The target is a polygalacturonase inhibitor from commelinids.

Target sequence: MPLIHSEALILLSLTYANKNALFFLLFVSHLTLSSSLDCNAADRRVLLNVKSELGNPPELSAWLPATNCCTWSNVYCSDTGRIGSIYLFSLNVSTTIPHSLGDLSELQVIQLQNIPGIYGTIPTSFSKLTKLETLDLTNNSVSGPIPDFLSHTNLSLLDLSDNKFSGPIPLSLTKLPNLR

Starting minibinder: MTLEEFQKKQQEIIENSKSEKEMDMELRKFYLEDALPLYMEEVKKEIKEKGLKPLSDEEVEHKAKLAAHEKLAEQKLELRDAFYEAQEKKKKQ

A model of the two together, with the target as the first chain:
């Protein structure tokens, strides 16, 4: 744990004596706080492909070609204007995980949660996400084996619970020093 | 909202949810809606402390939502433990 995270843990520790206060933390010093980043055009095209692969659900209607994708709901950019985080939940879709997500080379966080209509396997294109730190697919219908190519990422959080995965956890994932 | 009000509401959601899935959904709604002004205040404070150019309210809100998402992810295991602890208390009553 970096010392910056230790400061957040110290604050949490100060409230630890009260069980109900354990979750008290408002800390944003690590966020990109610069304004006016133009969305990377290639990343915008990829996200529009993701929307199309999901069947253009109404929850993503604000994802429009002539707009700045760094302002789109559920999409968050790094300080370079590249897509760093995607948070999607409770979509009414019937499809596989969009393979185009693997083309977002700066992506650090993918959370797809509570979308029972997402089925199939984790796309092999995710092997290209070498900066991915969080893959949270909780409560979907994703199936197949847990891919060993996830060891090629920088994962510190992997949550595949409440899905249809089969088989053992690949040994290669134990090589990820910050996992879980 | 005050920090005490945040903690009280957070605990109410944990204790009253029927499942971990329901708790996750309700906590996300609470963080992204009711608690969002707290995150927005913290984003504005940090921008000022770093001497950065002020952001529009819409940009502050967008950054605050990211902070809320990140906090929920950071707290995921602790929230899960708290949920099952609350379920165990209900069984003893």
């Amino acid at each position: 744990m970096p010392l910056i995270h230790s400061e957040a843990l110290i604050l949490l520790s100060l409230t630890y004596a009260n069980k109900n206060a354990l979750f008290f933390l408002l800390f944003v010093s690590h966020l990109t706080l610069s304004s006016s980043l133009d969305c990377n055009a290639a990343d915008r095209r990829v996200l529009l492909n993701v929307k199309s692969e999901l069947g253009n659900p109404p929850e993503l209607s604000a994802w429009l070609p002539a707009t700045n994708c760094c302002t789109w709901s559920n999409v968050y950019c790094s300080d370079t204007g590249r897509i760093g985080s995607i948070y999607l939940f409770s979509l009414n879709v019937s499809t596989t995980i969009p393979h185009s997500l693997g083309d977002l080379s700066e992506l650090q966080v993918i959370q797809l949660q509570n979308i029972p209509g997402i089925y199939g396997t984790i796309p092999t294109s995710f092997s290209k996400l070498t900066k991915l730190e969080t893959l949270d697919l909780t409560n979907n219908s994703v199936s197949g084996p847990i891919p060993d190519f996830l060891s090629h990422t920088n994962l510190s959080l992997l949550d595949l619970s409440d899905n249809k995965f089969s088989g053992p956890i690949p040994l290669s994932l134990t090589k990820l020093p910050n996992l879980r | 909202m005050t920090l005490e009000e945040f903690q009280k509401k957070q605990q109410e959601i944990i204790e009253n949810s029927k499942s971990e899935k329901e708790m996750d959904m309700e906590l996300r709604k609470f963080y992204l809606e009711d608690a969002l002004p707290l995150y927005m205040e913290e984003v504005k404070k940090e921008i000022k402390e770093k001497g950065l150019k002020p952001l529009s309210d819409e940009e502050v809100e967008h950054k605050a939502k990211l902070a809320a998402h990140e906090k929920l992810a950071e707290q995921k295991l602790e929230l899960r433990d708290a949920f099952y602890e609350a379920q165990e208390k209900k069984k003893k009553q």

Every structure and binding outcome here is computed, with nothing measured.

The first design is L3A+L66D+E78D. The binder's Leu66 rests against target Leu31, Tyr76 and Tyr87, while its Leu3 and Glu78 only graze target Phe24 and Phe23, respectively. The design is predicted to bind worse, so the starting sequence remains the current lead. Asp66 loses Tyr87, and neither Ala3 nor Asp78 holds a contact. A short, charged side chain probably suits the largely nonpolar site at 66 poorly, though no change is isolated.

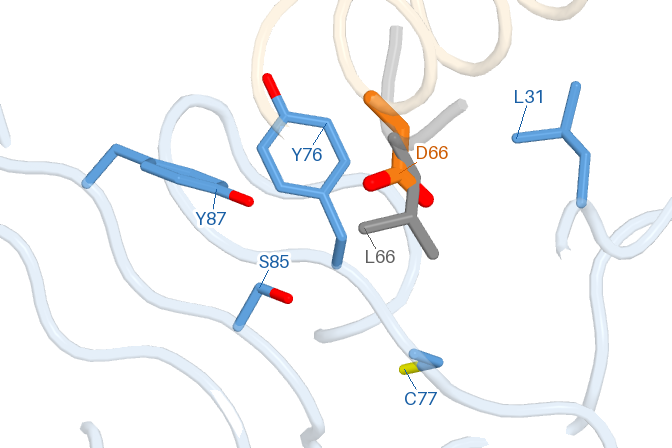
L66D beside target Leu31, Tyr76 and Tyr87, with the old side chain gray, the new one orange and target residues blue. Throughout, dashed lines are the polar contacts of just the one model drawn; the text counts only contacts that most of the models share.

H62V replaces a binder histidine that hydrogen-bonds to the backbone of target Cys70 and Val75 and lies against Thr71 and Tyr76. Predicted binding is worse. Val62 retains only Tyr76; being shorter and unable to form side-chain hydrogen bonds, it likely leaves this end of helix 3 less firmly anchored.

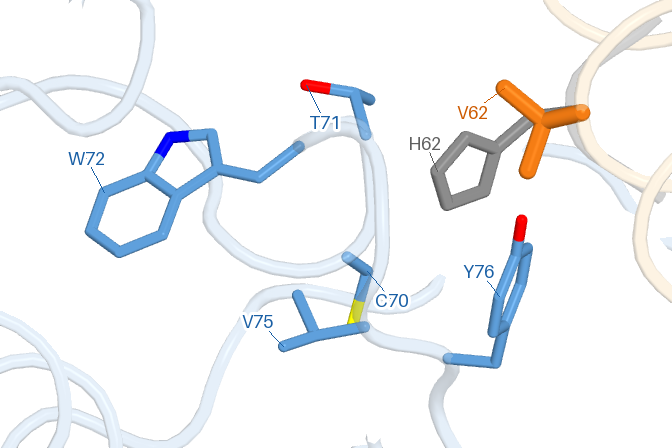
H62V with target Cys70, Thr71, Val75 and Tyr76.

E59D shortens a binder glutamate that hydrogen-bonds to the backbone of target Ser36. The design is predicted to bind about as well and is not kept. Asp59 still hydrogen-bonds to Ser36, which suggests that either acid serves.

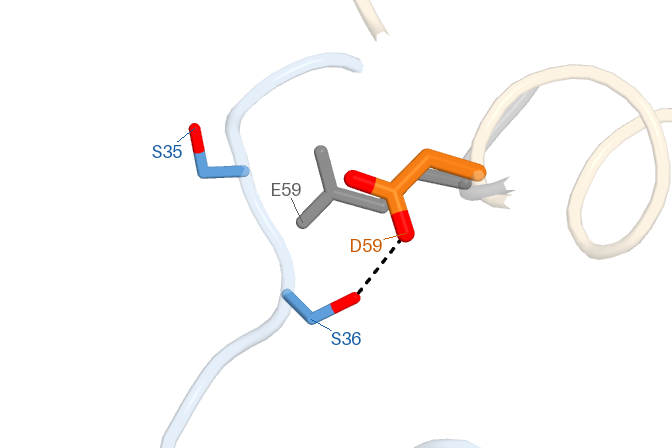
E59D near target Ser35 and Ser36.

In E42D, the original binder residue sits on helix 2 against target Val28. Predicted binding is essentially unchanged, and the current lead stays. Asp42 touches target Phe24 as well as Val28, but an acid probably gains little from these hydrophobic neighbors.

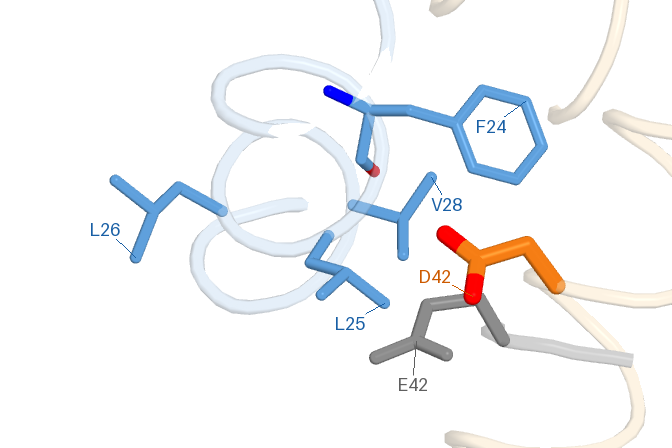
E42D with target Phe24 and Val28.

Q10G+M25Q+E70I alters all three helices. The binder's Gln10 brushes target Asn20, its Met25 brushes Asn114, and its Glu70 hydrogen-bonds to His30. This design is predicted to bind far worse. It finds no reliable position on the target, so there are no new contacts to interpret. Glycine may destabilize helix 1, and isoleucine cannot keep the His30 bond, but the cause is unresolved.

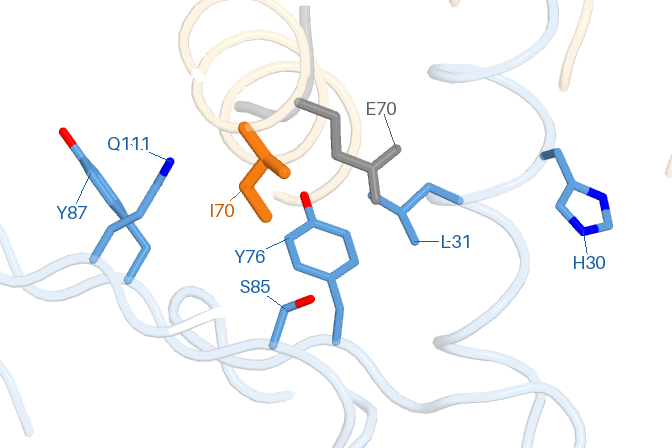
E70I near target His30, Leu31 and Tyr87.

L3E+L66H revisits binder Leu3, at the edge of target Phe24, and binder Leu66, among target Leu31, Tyr76 and Tyr87. It is predicted to bind better and becomes the current lead. Glu3 has no lasting contact, while His66 keeps all of leucine's partners and adds His30. The binder shifts, its Lys63 gaining hydrogen bonds to target Thr32 and Ser34 as helix 2 gives up some contact. A polar ring may fit among these aromatic residues better than leucine or aspartate, although Glu3 could also contribute.

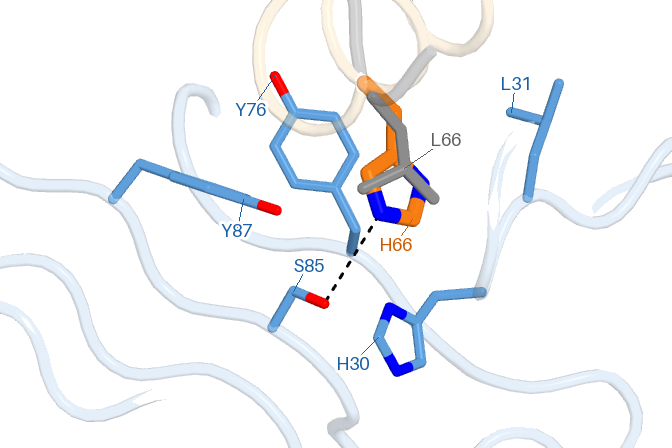
L66H among target His30, Leu31, Tyr76 and Tyr87.

Next comes E3Y+E70V+L77E. In the current lead, Glu3 is free, Leu77 skims target Arg180, and Glu70 touches target Val28 and hydrogen-bonds to His30 and Tyr87. Predicted binding stays about level, so the changes are dropped. Tyr3 meets target Phe24, Val70 keeps only Val28, and Glu77 has no steady partner. The aromatic contact may offset the lost bonds; in any case, Glu70 appears replaceable in this combination.

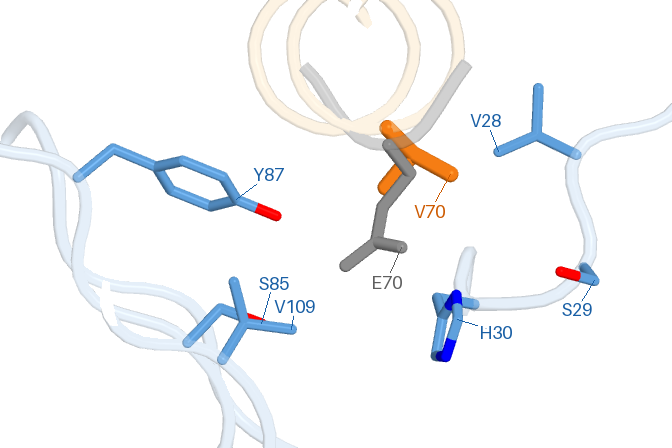
E70V with target Val28, His30 and Tyr87.

K63L+D81E changes binder Lys63, which hydrogen-bonds to target Thr32 and Ser34 and lies along Leu33, and binder Asp81, which holds no contact. The pair is predicted to bind worse. The binder adopts a different placement, with Leu63 touching only target Leu31 and Glu81 still free. Losing lysine's bonds to this loop is the likelier cause, since leucine cannot donate to backbone carbonyls through its side chain.

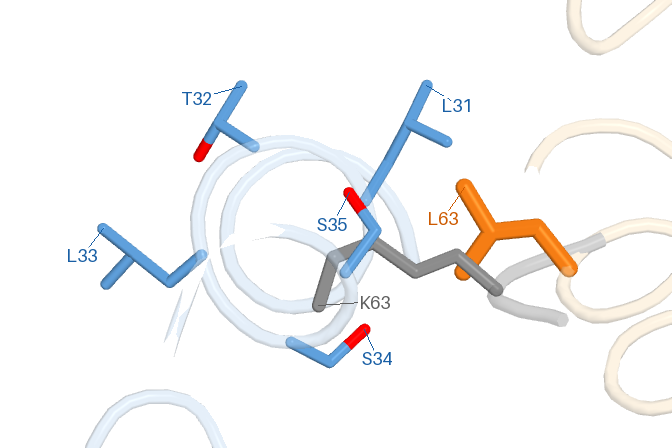
K63L beside target Leu31, Thr32, Leu33 and Ser34.

In E3Y+K50L+A67Y, binder Glu3 starts without a partner, Lys50 leans on target Leu33, and Ala67 sits against target Leu31. The prediction is for worse binding. None of the new side chains makes a stable contact, and in the shifted complex binder Ile47 and Leu52 also leave Leu33. Tyrosine may be too bulky for alanine's space, though K50L could share the responsibility.

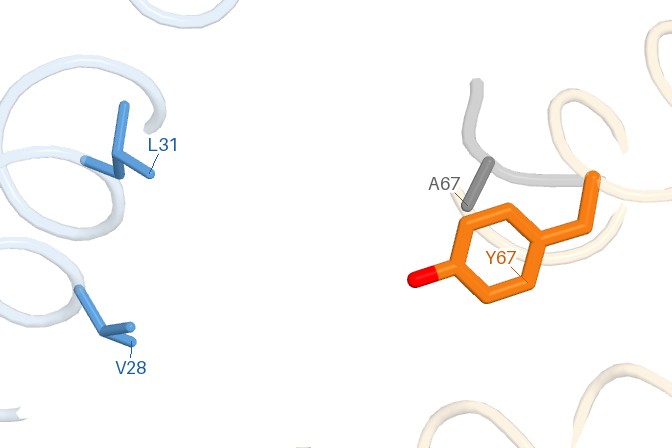
A67Y near target Val28 and Leu31.

K71M+L77E replaces binder Lys71, which contacts target Phe24, Leu25 and Val28 and hydrogen-bonds to the Phe27 backbone, and binder Leu77, which grazes target Arg180. It is predicted to bind about the same and is set aside. Met71 lies among target Phe23, Phe24 and Phe27, while Glu77 again finds no partner. Methionine suits such rings, but the binder shifts and its His66 loses target His30 and Tyr87, so gains and losses may cancel.

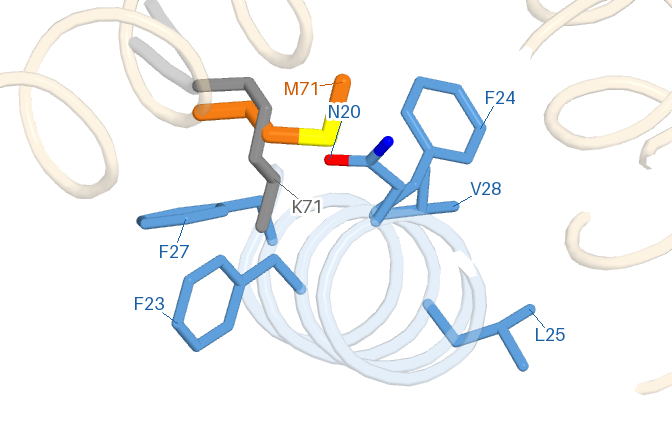
K71M with target Phe23, Phe24, Phe27 and Val28.

E20R+E46R+Q75L involves lightly engaged binder residues: Glu46 brushes target Leu26 and Leu33, and Glu20 and Gln75 have no regular partners. This design is predicted to bind better, and all three changes enter the current lead. Arg46 rests on target Leu25, Arg20 just reaches Asp159 and Ser161, and Leu75 holds no contact. The binder shifts, and its Arg80 loses a salt bridge to Asp159. A positive charge near that acid may help, but the contacts do not clearly explain the gain.

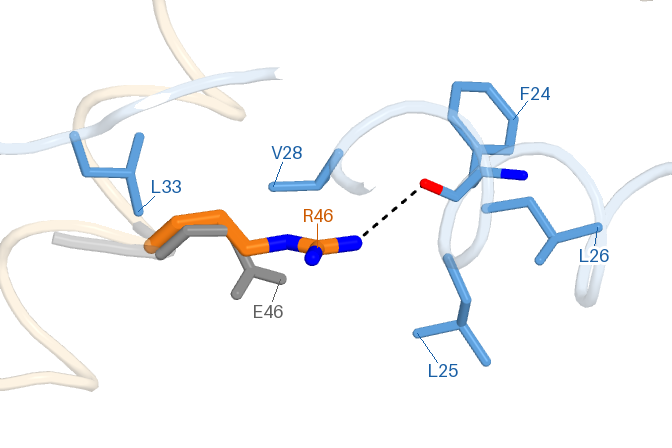
E46R near target Leu25, Leu26 and Leu33.

D24Y+E74R changes the unengaged binder Asp24 and binder Glu74, which lightly touches target Phe27 and Ser29. Binding is predicted to be worse. Tyr24 stays free, while Arg74 contacts Phe27 and forms a salt bridge with target Glu133. The binder moves, losing hydrogen bonds from its Lys63 to target Thr32 and from its Glu70 to His30. The new bridge may not repay that disturbance.

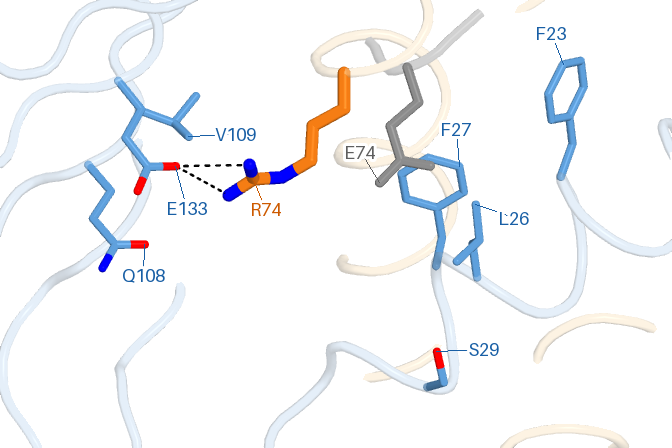
E74R with target Phe27, Ser29 and Glu133.

K21Q replaces a helix 2 lysine lying against target Asn139. Predicted binding hardly moves, and the current lead keeps lysine. Gln21 retains Asn139 and hydrogen-bonds to target Asp162, while binder Glu78 gains a salt bridge to target Arg180. These polar additions may do little more than replace bonds to water.

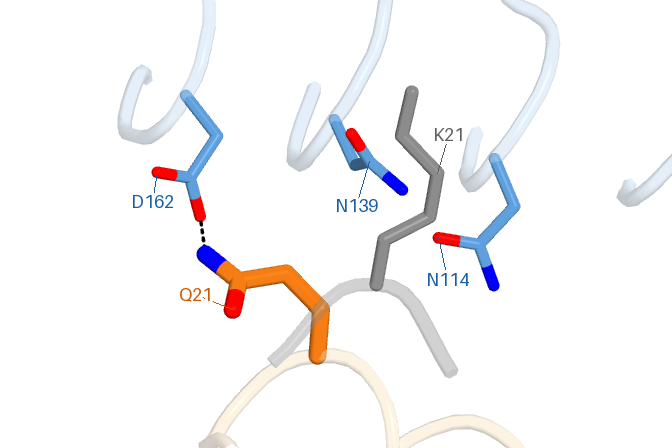
K21Q near target Asn139 and Asp162.

In E3N+R28E+E74Y, binder Arg28 starts against target Phe89 with a hydrogen bond to Gln113; Glu3 grazes target Asn20, and Glu74 grazes Phe27 and Ser29. The design is predicted to bind worse. The binder shifts, Glu28 keeps Phe89 but loses Gln113, Asn3 is free, and Tyr74 only skims target Arg180. The charge reversal at 28 is a plausible cause, as is extra bulk at 74, which design 12 also introduces.

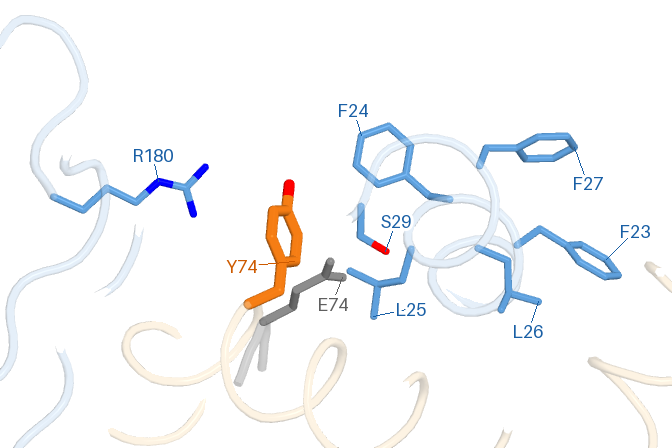
E74Y near target Phe27, Ser29 and Arg180.

A73L enlarges a helix 3 alanine that scarcely reaches target Gln111 and Leu157. It is predicted to bind better and becomes the current lead. Leu73 settles against target Tyr87 and Thr134, and binder Tyr39 and Val43 gain contacts with target Leu22 and Phe24, respectively. Leucine probably fills a gap over the target's strands while remaining comfortable in a helix.

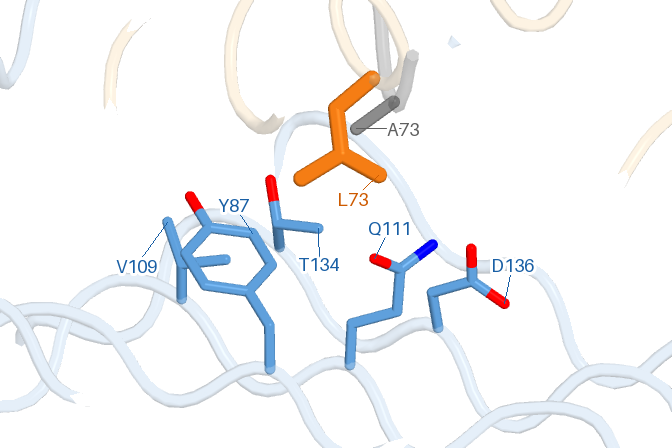
A73L with target Tyr87, Gln111 and Thr134.

This design is the best overall, carrying L3E+E20R+E46R+L66H+A73L+Q75L. It is predicted to bind far better than the start, with a confidently modelled interface in which binder Arg20 now forms a salt bridge to target Asp159 and Leu75 nestles against target Tyr16, Ala17, Asn20 and Ala21.

Final sequence: MTEEEFQKKQQEIIENSKSRKEMDMELRKFYLEDALPLYMEEVKKRIKEKGLKPLSDEEVEHKAKHAAHEKLLELKLELRDAFYEAQEKKKKQ

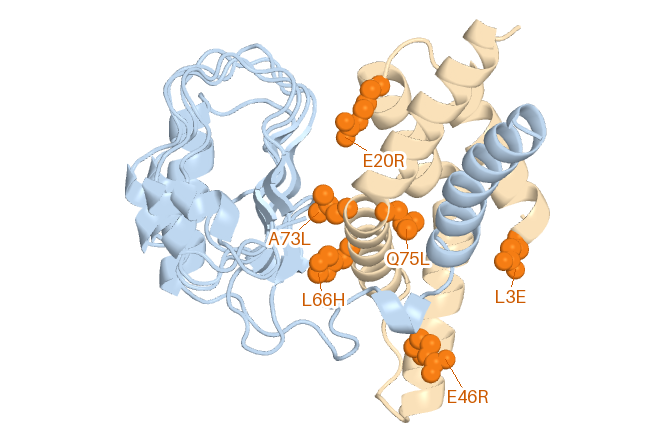
The final complex, with the target pale blue, the binder pale orange and the side chains that differ from the start as orange spheres.

The predictions favor a binder whose helix 3 carries the interface. They favor histidine at 62 and lysine at 63 to hydrogen-bond with the target's backbone, histidines at 66 and 69 against target Tyr76 and Tyr87, a small residue at 67, and leucine at 73. Binder Arg20 and Lys76 complement the target's acidic patch at Asp136 and Asp159, Arg28 meets Phe89 and Gln113, and the long side chains at 46, 47, 50 and 52 cover Leu33. Positions 21, 42 and 59 tolerate the polar substitutions tried.

The predictions disfavor valine at 62 and, less certainly because they come with other changes, leucine at 63, aspartate at 66, glutamate at 28, bulky residues at 67 or 74, and the Q10G+M25Q+E70I combination. Overall, they favor filling gaps while preserving the backbone hydrogen bonds over simply adding polar contacts.